Researcher: The target is urease subunit gamma: MELTPREKDKLLLFTAALVAERRLARGLKLNYPESVALISAFIMEGARDGKSVASLMEEGRHVLTREQVMEGVPEMIPDIQVEATFPDGSKLVTVHNPII

The starting nanobody, numbered sequentially along its chain, is: QVQLQESGGGLVQPGGSLRLSCAASGRSSVLYVDGWFRQAPGKGREFVASIGNLLGSTDYTDSVKGRFTISRDNAKNTMYLQMNNLKPEDTATYYCARGDGGRPQSLAEGYDHWGQGTQVTVSS

The two are predicted to dock like this:
Amino acid sequence: MELTPREKDKLLLFTAALVAERRLARGLKLNYPESVALISAFIMEGARDGKSVASLMEEGRHVLTREQVMEGVPEMIPDIQVEATFPDGSKLVTVHNPII
Amino acid sequence: QVQLQESGGGLVQPGGSLRLSCAASGRSSVLYVDGWFRQAPGKGREFVASIGNLLGSTDYTDSVKGRFTISRDNAKNTMYLQMNNLKPEDTATYYCARGDGGRPQSLAEGYDHWGQGTQVTVSS
Repeated sequence: MELTPREKDKLLLFTAALVAERRLARGLKLNYPESVALISAFIMEGARDGKSVASLMEEGRHVLTREQVMEGVPEMIPDIQVEATFPDGSKLVTVHNPII
Repeated sequence: QVQLQESGGGLVQPGGSLRLSCAASGRSSVLYVDGWFRQAPGKGREFVASIGNLLGSTDYTDSVKGRFTISRDNAKNTMYLQMNNLKPEDTATYYCARGDGGRPQSLAEGYDHWGQGTQVTVSS
């Protein structure tokens, strides 16, 4: 199967997000890469579902709480920027301060 | 608040199959996990299976692996438990539940909302 570099990056992100989702379900606090992957996957999946950019920017700040992540992780992530595929095309979504 | 309603229980012979449904309504958090628990008479609630809402990651108790499959339909806000090769020891009241994560979800304490339960009876 031949995938572009961008398609490969998205598959790796999705895989990391699956690991993060399972770890959170085990009661583990997420580290930095796990937190980024899970929030980014939320943005990408919401775009495919047809949510607006405005909705994703707001909801993306409510995916993870400080109690769900390791100490220091919220401050390591001032924003998350994801190019996401919407039904009407690709758009850039930026979520500021995603872990309040 | 979230309201959960199970359906699909019934009486079945050993080796048979049933599909349980759990319809959810009301407002949920952005990230949550749905689970199935069961309770036989005189026992506590036992974890059966769970599924995450975002990516569909699953977990099962050992005694049902390979026989039960949990799934979700996000558009209908409904989860399912397909139960194959049913055994008499699967007889119980089955409950669906929803929790927001960050606590172990193989334990009842990890869930904040519960359905009323549906009876599954496996006998000859």

Modeller: All structures and effects on binding here are computed predictions, not measurements.

Researcher: Is the mutant with Q to A at position 105 worth synthesizing if my goal is tighter binding?

Modeller: Yes, the predicted gain is large, and it becomes the parent sequence. In CDR3, both residues pack against the target's A25 and form a backbone-to-backbone hydrogen bond with it. The unchanged contacts don't explain the gain, though a small side chain may fit this close approach more easily.

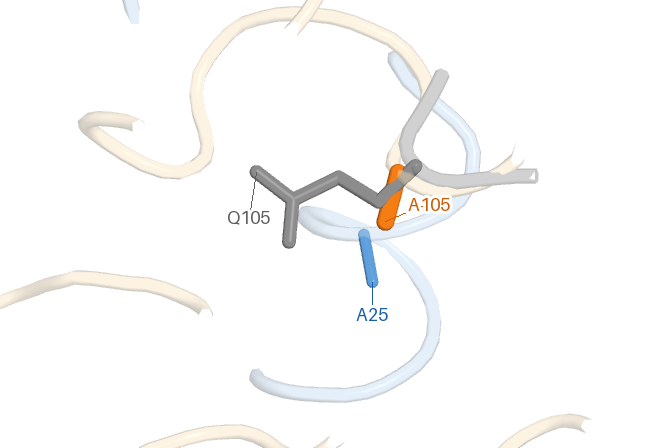
Q to A at position 105 beside A25, with the old side chain gray, the new one orange and target residues blue. Throughout, dashed lines are the polar contacts of just the one model drawn; the text follows the consensus of the predictions, so the two can differ.

Researcher: Is complex formation favoured or disfavoured by L to F at position 54?

Modeller: Strongly disfavoured, by prediction. This CDR2 leucine packs against the target's L38 and F42 and has a backbone hydrogen bond to E21. Phenylalanine keeps all that and reaches A41 and E45 too, but its rigid ring may be too bulky here. We keep leucine.

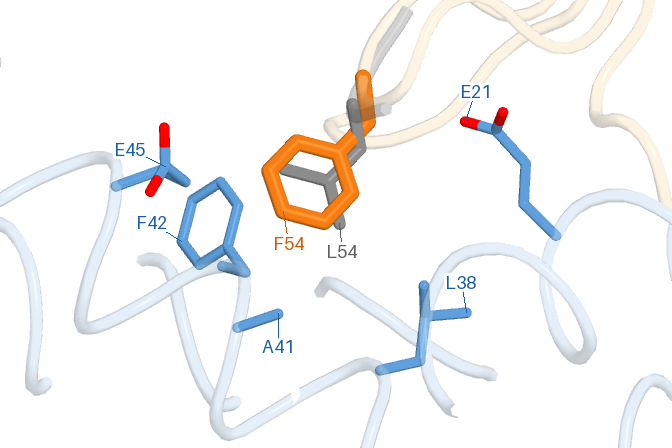
L to F at position 54, with the target's E21, L38, A41, F42 and E45.

Researcher: How would you classify the effect on binding of V to L at position 30?

Modeller: Sharply decreased in the model, so valine stays. From CDR1 it rests on the target's F42, E59, H62 and V63. Leucine loses V63, perhaps because it branches farther from the backbone and fits this surface less well.

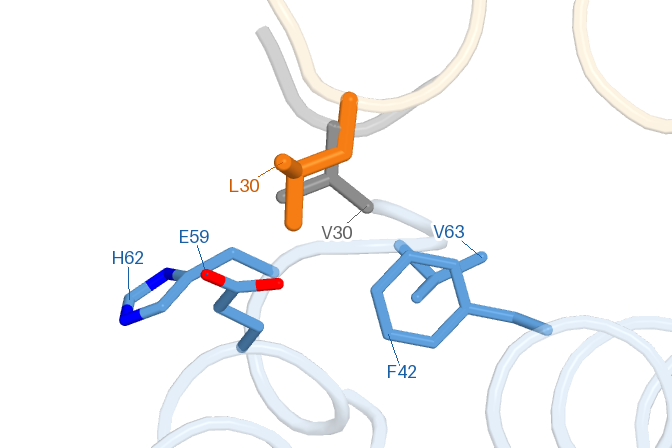
V to L at position 30, with the target's F42, E59, H62 and V63.

Researcher: Is G to L at position 101 worth making?

Modeller: Probably not; predicted binding looks unchanged, and the parent sequence stands. Glycine only grazes the target's Q68, whereas leucine hydrogen-bonds to it through the backbone and packs on L24 and A25. The binder's G102 gains a backbone bond to target L24, and its L31 meets target L38. However, binder L54 loses L38 and binder D100 loses its bond to Q68, so the changes may cancel.

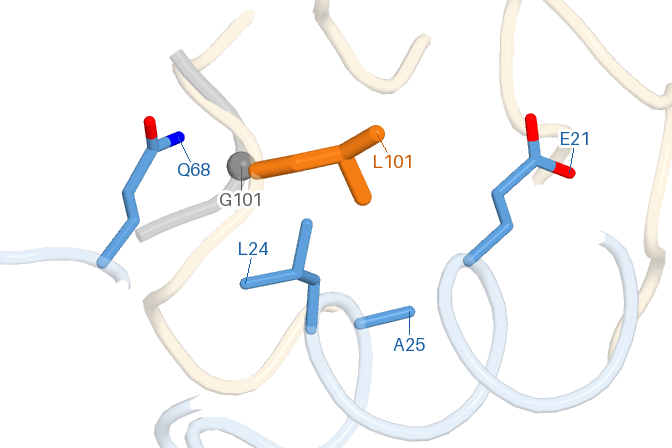
G to L at position 101, with the target's E21, L24, A25 and Q68.

Researcher: Does L to V at position 31 favour or disfavour the complex?

Modeller: It is predicted to disfavour it heavily, so we drop it. This CDR1 leucine lightly brushes the target's L24, L38, V63 and L64, while valine settles against V63 alone. The shorter side chain may leave this hydrophobic patch underfilled.

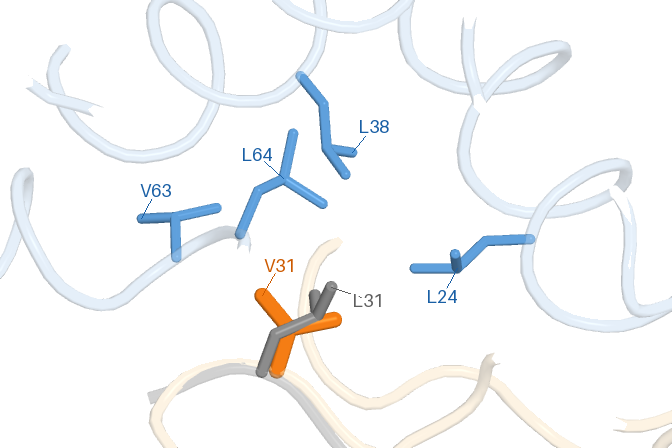
L to V at position 31, with the target's L24, L38, V63 and L64.

Researcher: Is binding increased, decreased or unchanged by G to E at position 52?

Modeller: Greatly decreased, the prediction says, and glycine stays. This CDR2 glycine hardly meets the target's E21. Glutamate presses against E21 and A25, bringing two negative charges together. Repulsion could contribute, as could simple crowding.

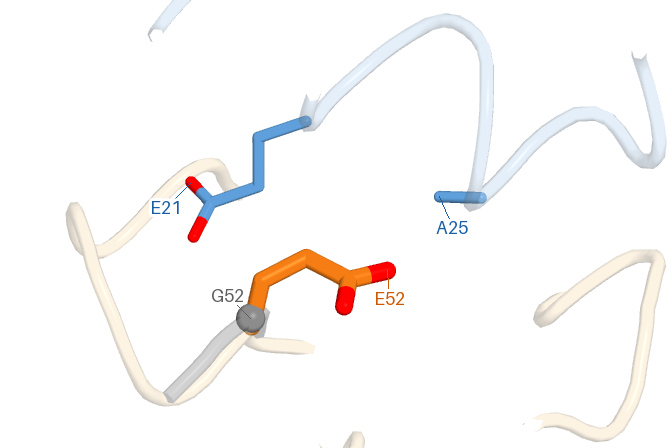
G to E at position 52, with the target's E21 and A25.

Researcher: Should I synthesize a mutant combining S to W at position 57, T to Q at 58 and R to V at 103?

Modeller: No, it is expected to bind far worse, and none is kept. Tryptophan packs on the target's R22 and A25 but gives up serine's backbone and side-chain hydrogen bonds to E21. Glutamine loses threonine's backbone bond to R22 and finds no stable partner. Position 103 stays peripheral. The lost CDR2 bonds are a plausible cause, but no single substitution can be blamed.

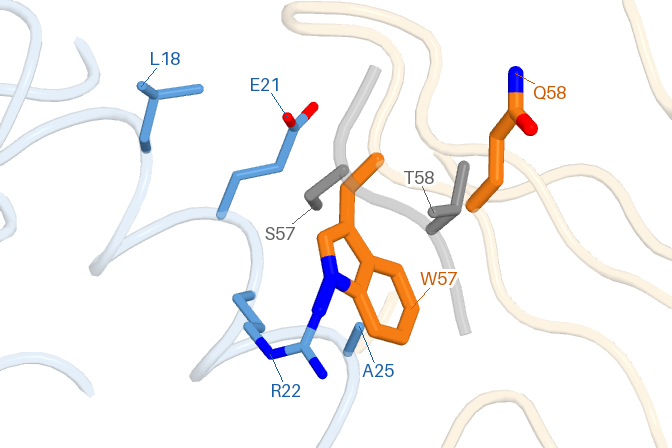
S to W at position 57 and T to Q at 58, with the target's L18, E21, R22 and A25.

Researcher: Is the complex favoured by L to G at position 54, S to G at 57 and R to A at 103 together?

Modeller: It is strongly disfavoured in the prediction, which finds no reliable binding arrangement, so we discard all three. The glycines remove the side chains that met the target's L38, F42 and E21, and may loosen CDR2. The arginine had little contact to lose, but the effects can't be separated.

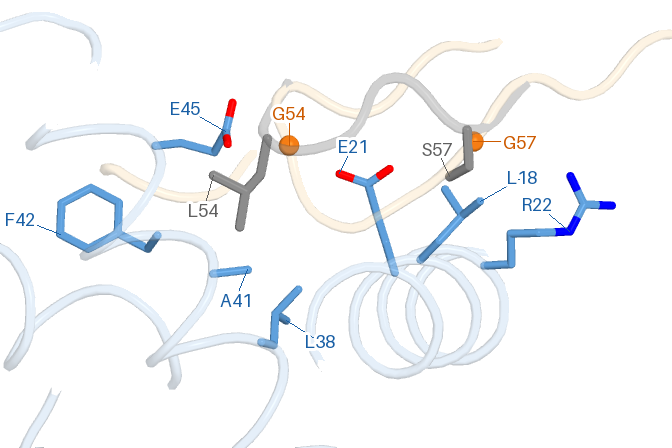
L to G at position 54 and S to G at 57, overlaid on the parent's pose near the target's E21, L38 and F42.

Researcher: Classify the combination of G to R at position 52, G to E at 101 and G to Y at 102.

Modeller: Predicted binding is greatly decreased, and the parent sequence stands. The glycines lie just within reach of the target, 52 by E21, 101 by Q68, and 102 by L24, G27 and Q68. The mutant cannot be placed with confidence. Three large side chains may crowd the interface or reshape the loops.

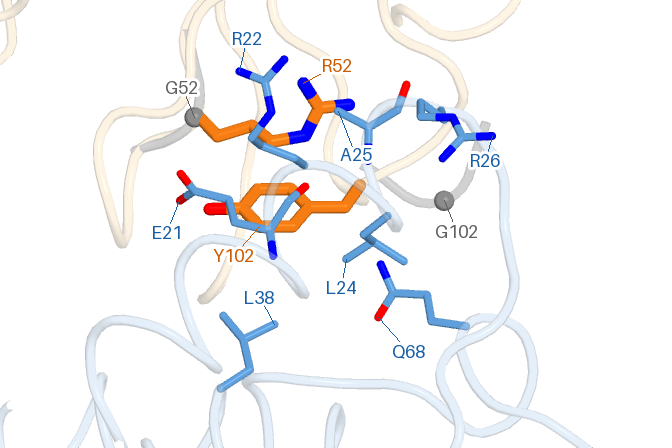
G to Y at position 102 and G to R at 52, overlaid on the parent's pose near the target's E21, L24 and Q68.

Researcher: Is G to K at position 52 worth making on its own?

Modeller: No, it probably binds far worse, so it is dropped. Lysine could in principle pair with the target's E21, which glycine only skims, yet no dependable pose emerges. Since both charges fare badly, lack of room seems the likelier explanation.

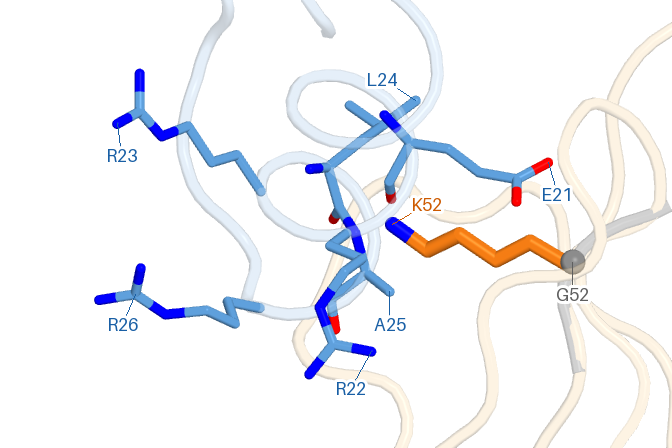
G to K at position 52, overlaid on the parent's pose near the target's E21 to R26.

Researcher: Is complex formation favoured or disfavoured by V to I at position 30, G to K at 56 and G to L at 101 together?

Modeller: Favoured, by prediction, and all three enter the parent sequence. Isoleucine retains valine's branching and its contacts, including the target's V63. In CDR2, lysine keeps glycine's backbone bond to target E21, with no salt bridge evident. L101 again packs on target L24 and A25 and bonds to Q68, with the same exchanges elsewhere. It was neutral alone, so the gain may come from the other two or from the combination.

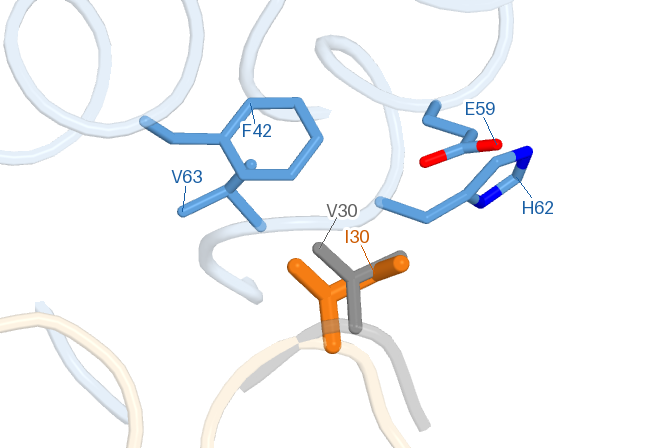
V to I at position 30, with the target's F42, E59, H62 and V63.

Researcher: How do you classify L to I at position 31?

Modeller: Predicted binding is increased, and this becomes the parent sequence. Leucine had come to pack on the target's L38 and V63. Isoleucine holds only V63, while the binder's L54 regains L38 and leaves target E45. Isoleucine may preserve the bulk that valine lacked while letting CDR2 settle better.

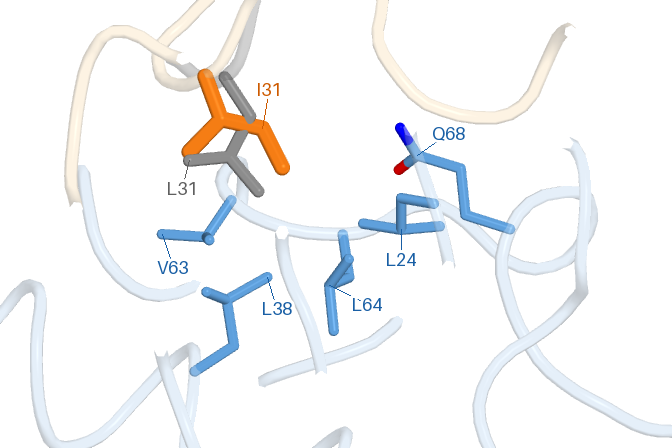
L to I at position 31, with the target's L24, L38, V63, L64 and Q68.

Researcher: Would S to A at position 57 be worth synthesizing?

Modeller: Probably not; modelled binding is about the same, so serine stays. Alanine loses the side-chain hydrogen bond to the target's E21 but keeps the backbone bond and packs on E21 and R22. The hydroxyl therefore seems dispensable.

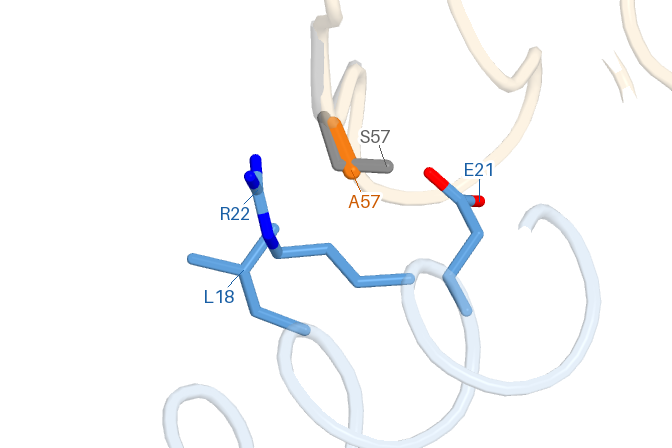
S to A at position 57, with the target's L18, E21 and R22.

Researcher: Does G to V at position 102 favour or disfavour the complex?

Modeller: It disfavours it in the model, and we keep glycine. Glycine's backbone bonds to that of the target's L24. Valine loses this and lies against E67 and Q68 instead, while the binder's D100 recovers its bond to Q68. A branched residue may prevent the loop shape needed to reach L24.

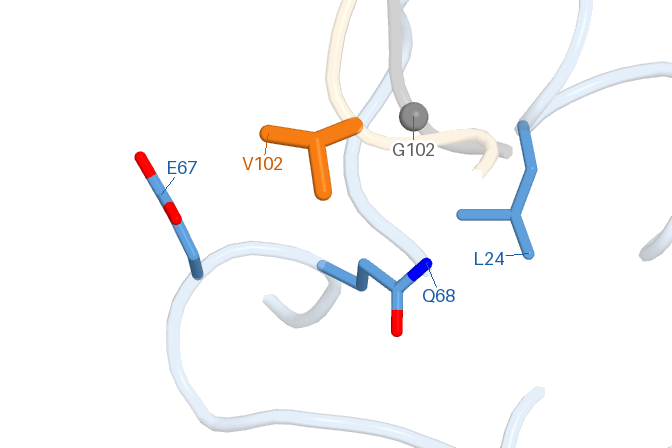
G to V at position 102, with the target's L24, E67 and Q68.

Researcher: Classify the effect of P to N at position 104.

Modeller: Essentially unchanged, by prediction, so proline remains. It packs on the target's R26 and G27, which asparagine only brushes. Meanwhile the binder's S50 and S57 gain hydrogen bonds to target R22, possibly offsetting the loss.

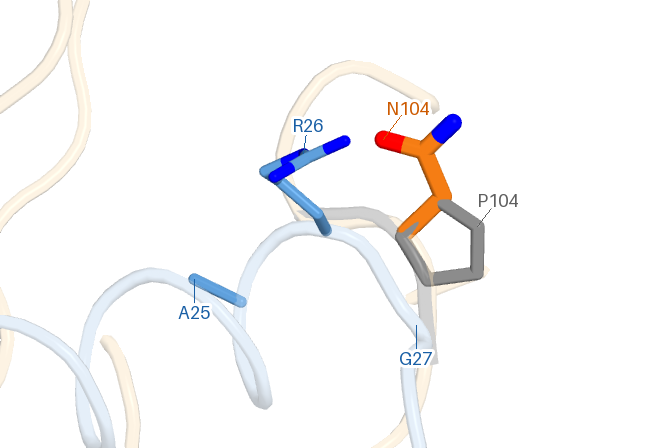
P to N at position 104, with the target's A25, R26 and G27.

Researcher: Is S to T at position 57 worth making for tighter binding?

Modeller: Probably not; expected binding is much the same, and the parent sequence stands. Threonine keeps both hydrogen bonds to the target's E21 and the contact with R22, adding packing on L18 and E21. Small residues seem interchangeable here.

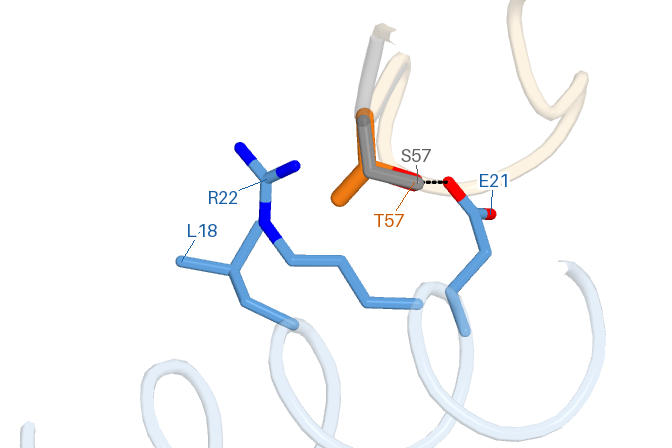
S to T at position 57, with the target's L18, E21 and R22.

Researcher: Is the complex favoured by I to L at position 31, G to T at 52 and P to I at 104 together?

Modeller: It is predicted to be disfavoured, so none is kept. Leucine reclaims the target's L38, and the binder's L54 shifts from there to E45. Threonine packs against and hydrogen-bonds to target E21, but binder L54 and K56 lose their backbone bonds to it. Isoleucine loosens the contact with target R26 and G27. Threonine may displace CDR2, although reversing the earlier gain at 31 could also account for the result.

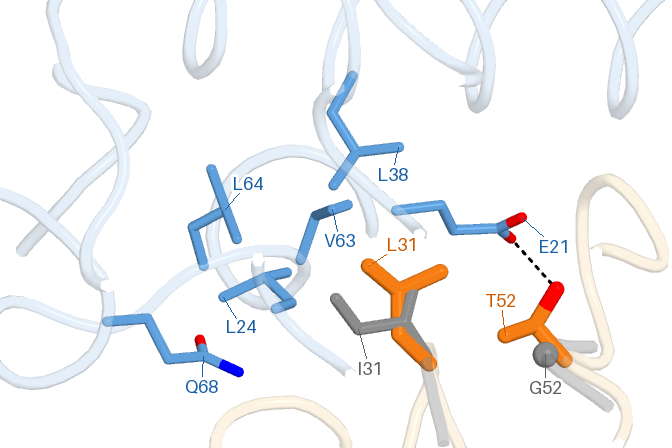
I to L at position 31 and G to T at 52, with the target's E21, L24, L38 and V63.

Researcher: Is binding increased, decreased or unchanged by P to H at position 104?

Modeller: About unchanged in the prediction, and we keep proline. Histidine still packs on the target's R26 but lets go of G27. Together with asparagine, it suggests a tolerant position.

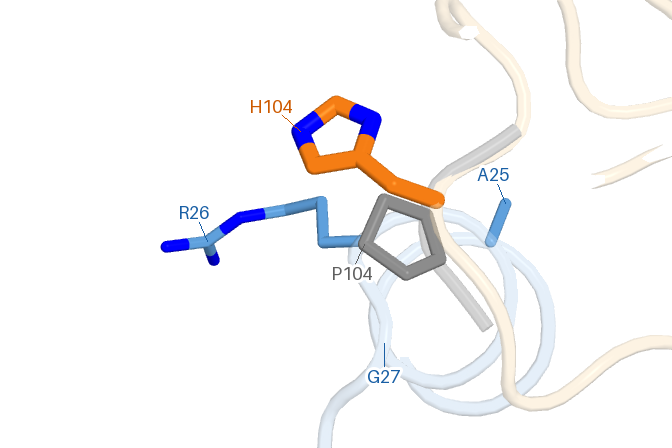
P to H at position 104, with the target's A25, R26 and G27.

Researcher: Should I synthesize the mutant with G to N at position 52?

Modeller: No, it is predicted to bind far worse, and glycine stays. Replacing glycine's faint contact with the target's E21 by a modest, uncharged side chain leaves no trustworthy pose. This again suggests tight space or a backbone shape that needs glycine.

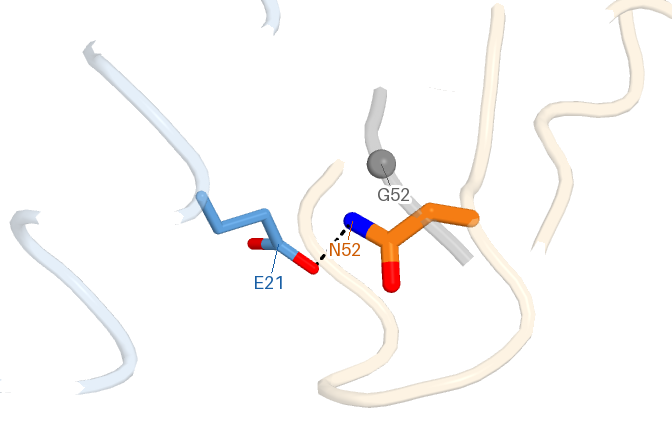
G to N at position 52, with the target's E21.

Researcher: Which design is best overall, and what does this target want?

Modeller: The best carries I30, I31, K56, L101 and A105, and is predicted to bind far better than the start, with a confidently modelled interface: QVQLQESGGGLVQPGGSLRLSCAASGRSSIIYVDGWFRQAPGKGREFVASIGNLLKSTDYTDSVKGRFTISRDNAKNTMYLQMNNLKPEDTATYYCARGDLGRPASLAEGYDHWGQGTQVTVSS

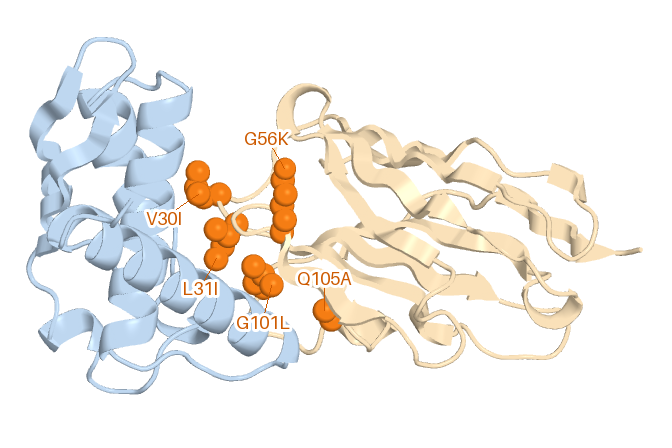
The final complex, with the target pale blue, the binder pale orange and the changed side chains as orange spheres.

The predictions favour a close fit against the target's helices. CDR2 positions 54 to 57 make backbone hydrogen bonds to target E21, and 58 to R22. Leucine suits 54, against target L38 and F42, while the untested L55 covers A17, L18 and E21. Position 57 accepts serine, alanine or threonine. In CDR1, isoleucines at 30 and 31 fit around target V63. In CDR3, small residues at 102 and 105, glycine and alanine, pair with the backbone of target L24 and A25. L101 packs alongside them, and 104 tolerates variety.

The predictions argue against replacing glycine at 52, and against phenylalanine at 54, leucine at 30 and valine at 31 or 102. Added contacts alone are a poor guide, and preserving the backbone hydrogen bonds appears the safer course.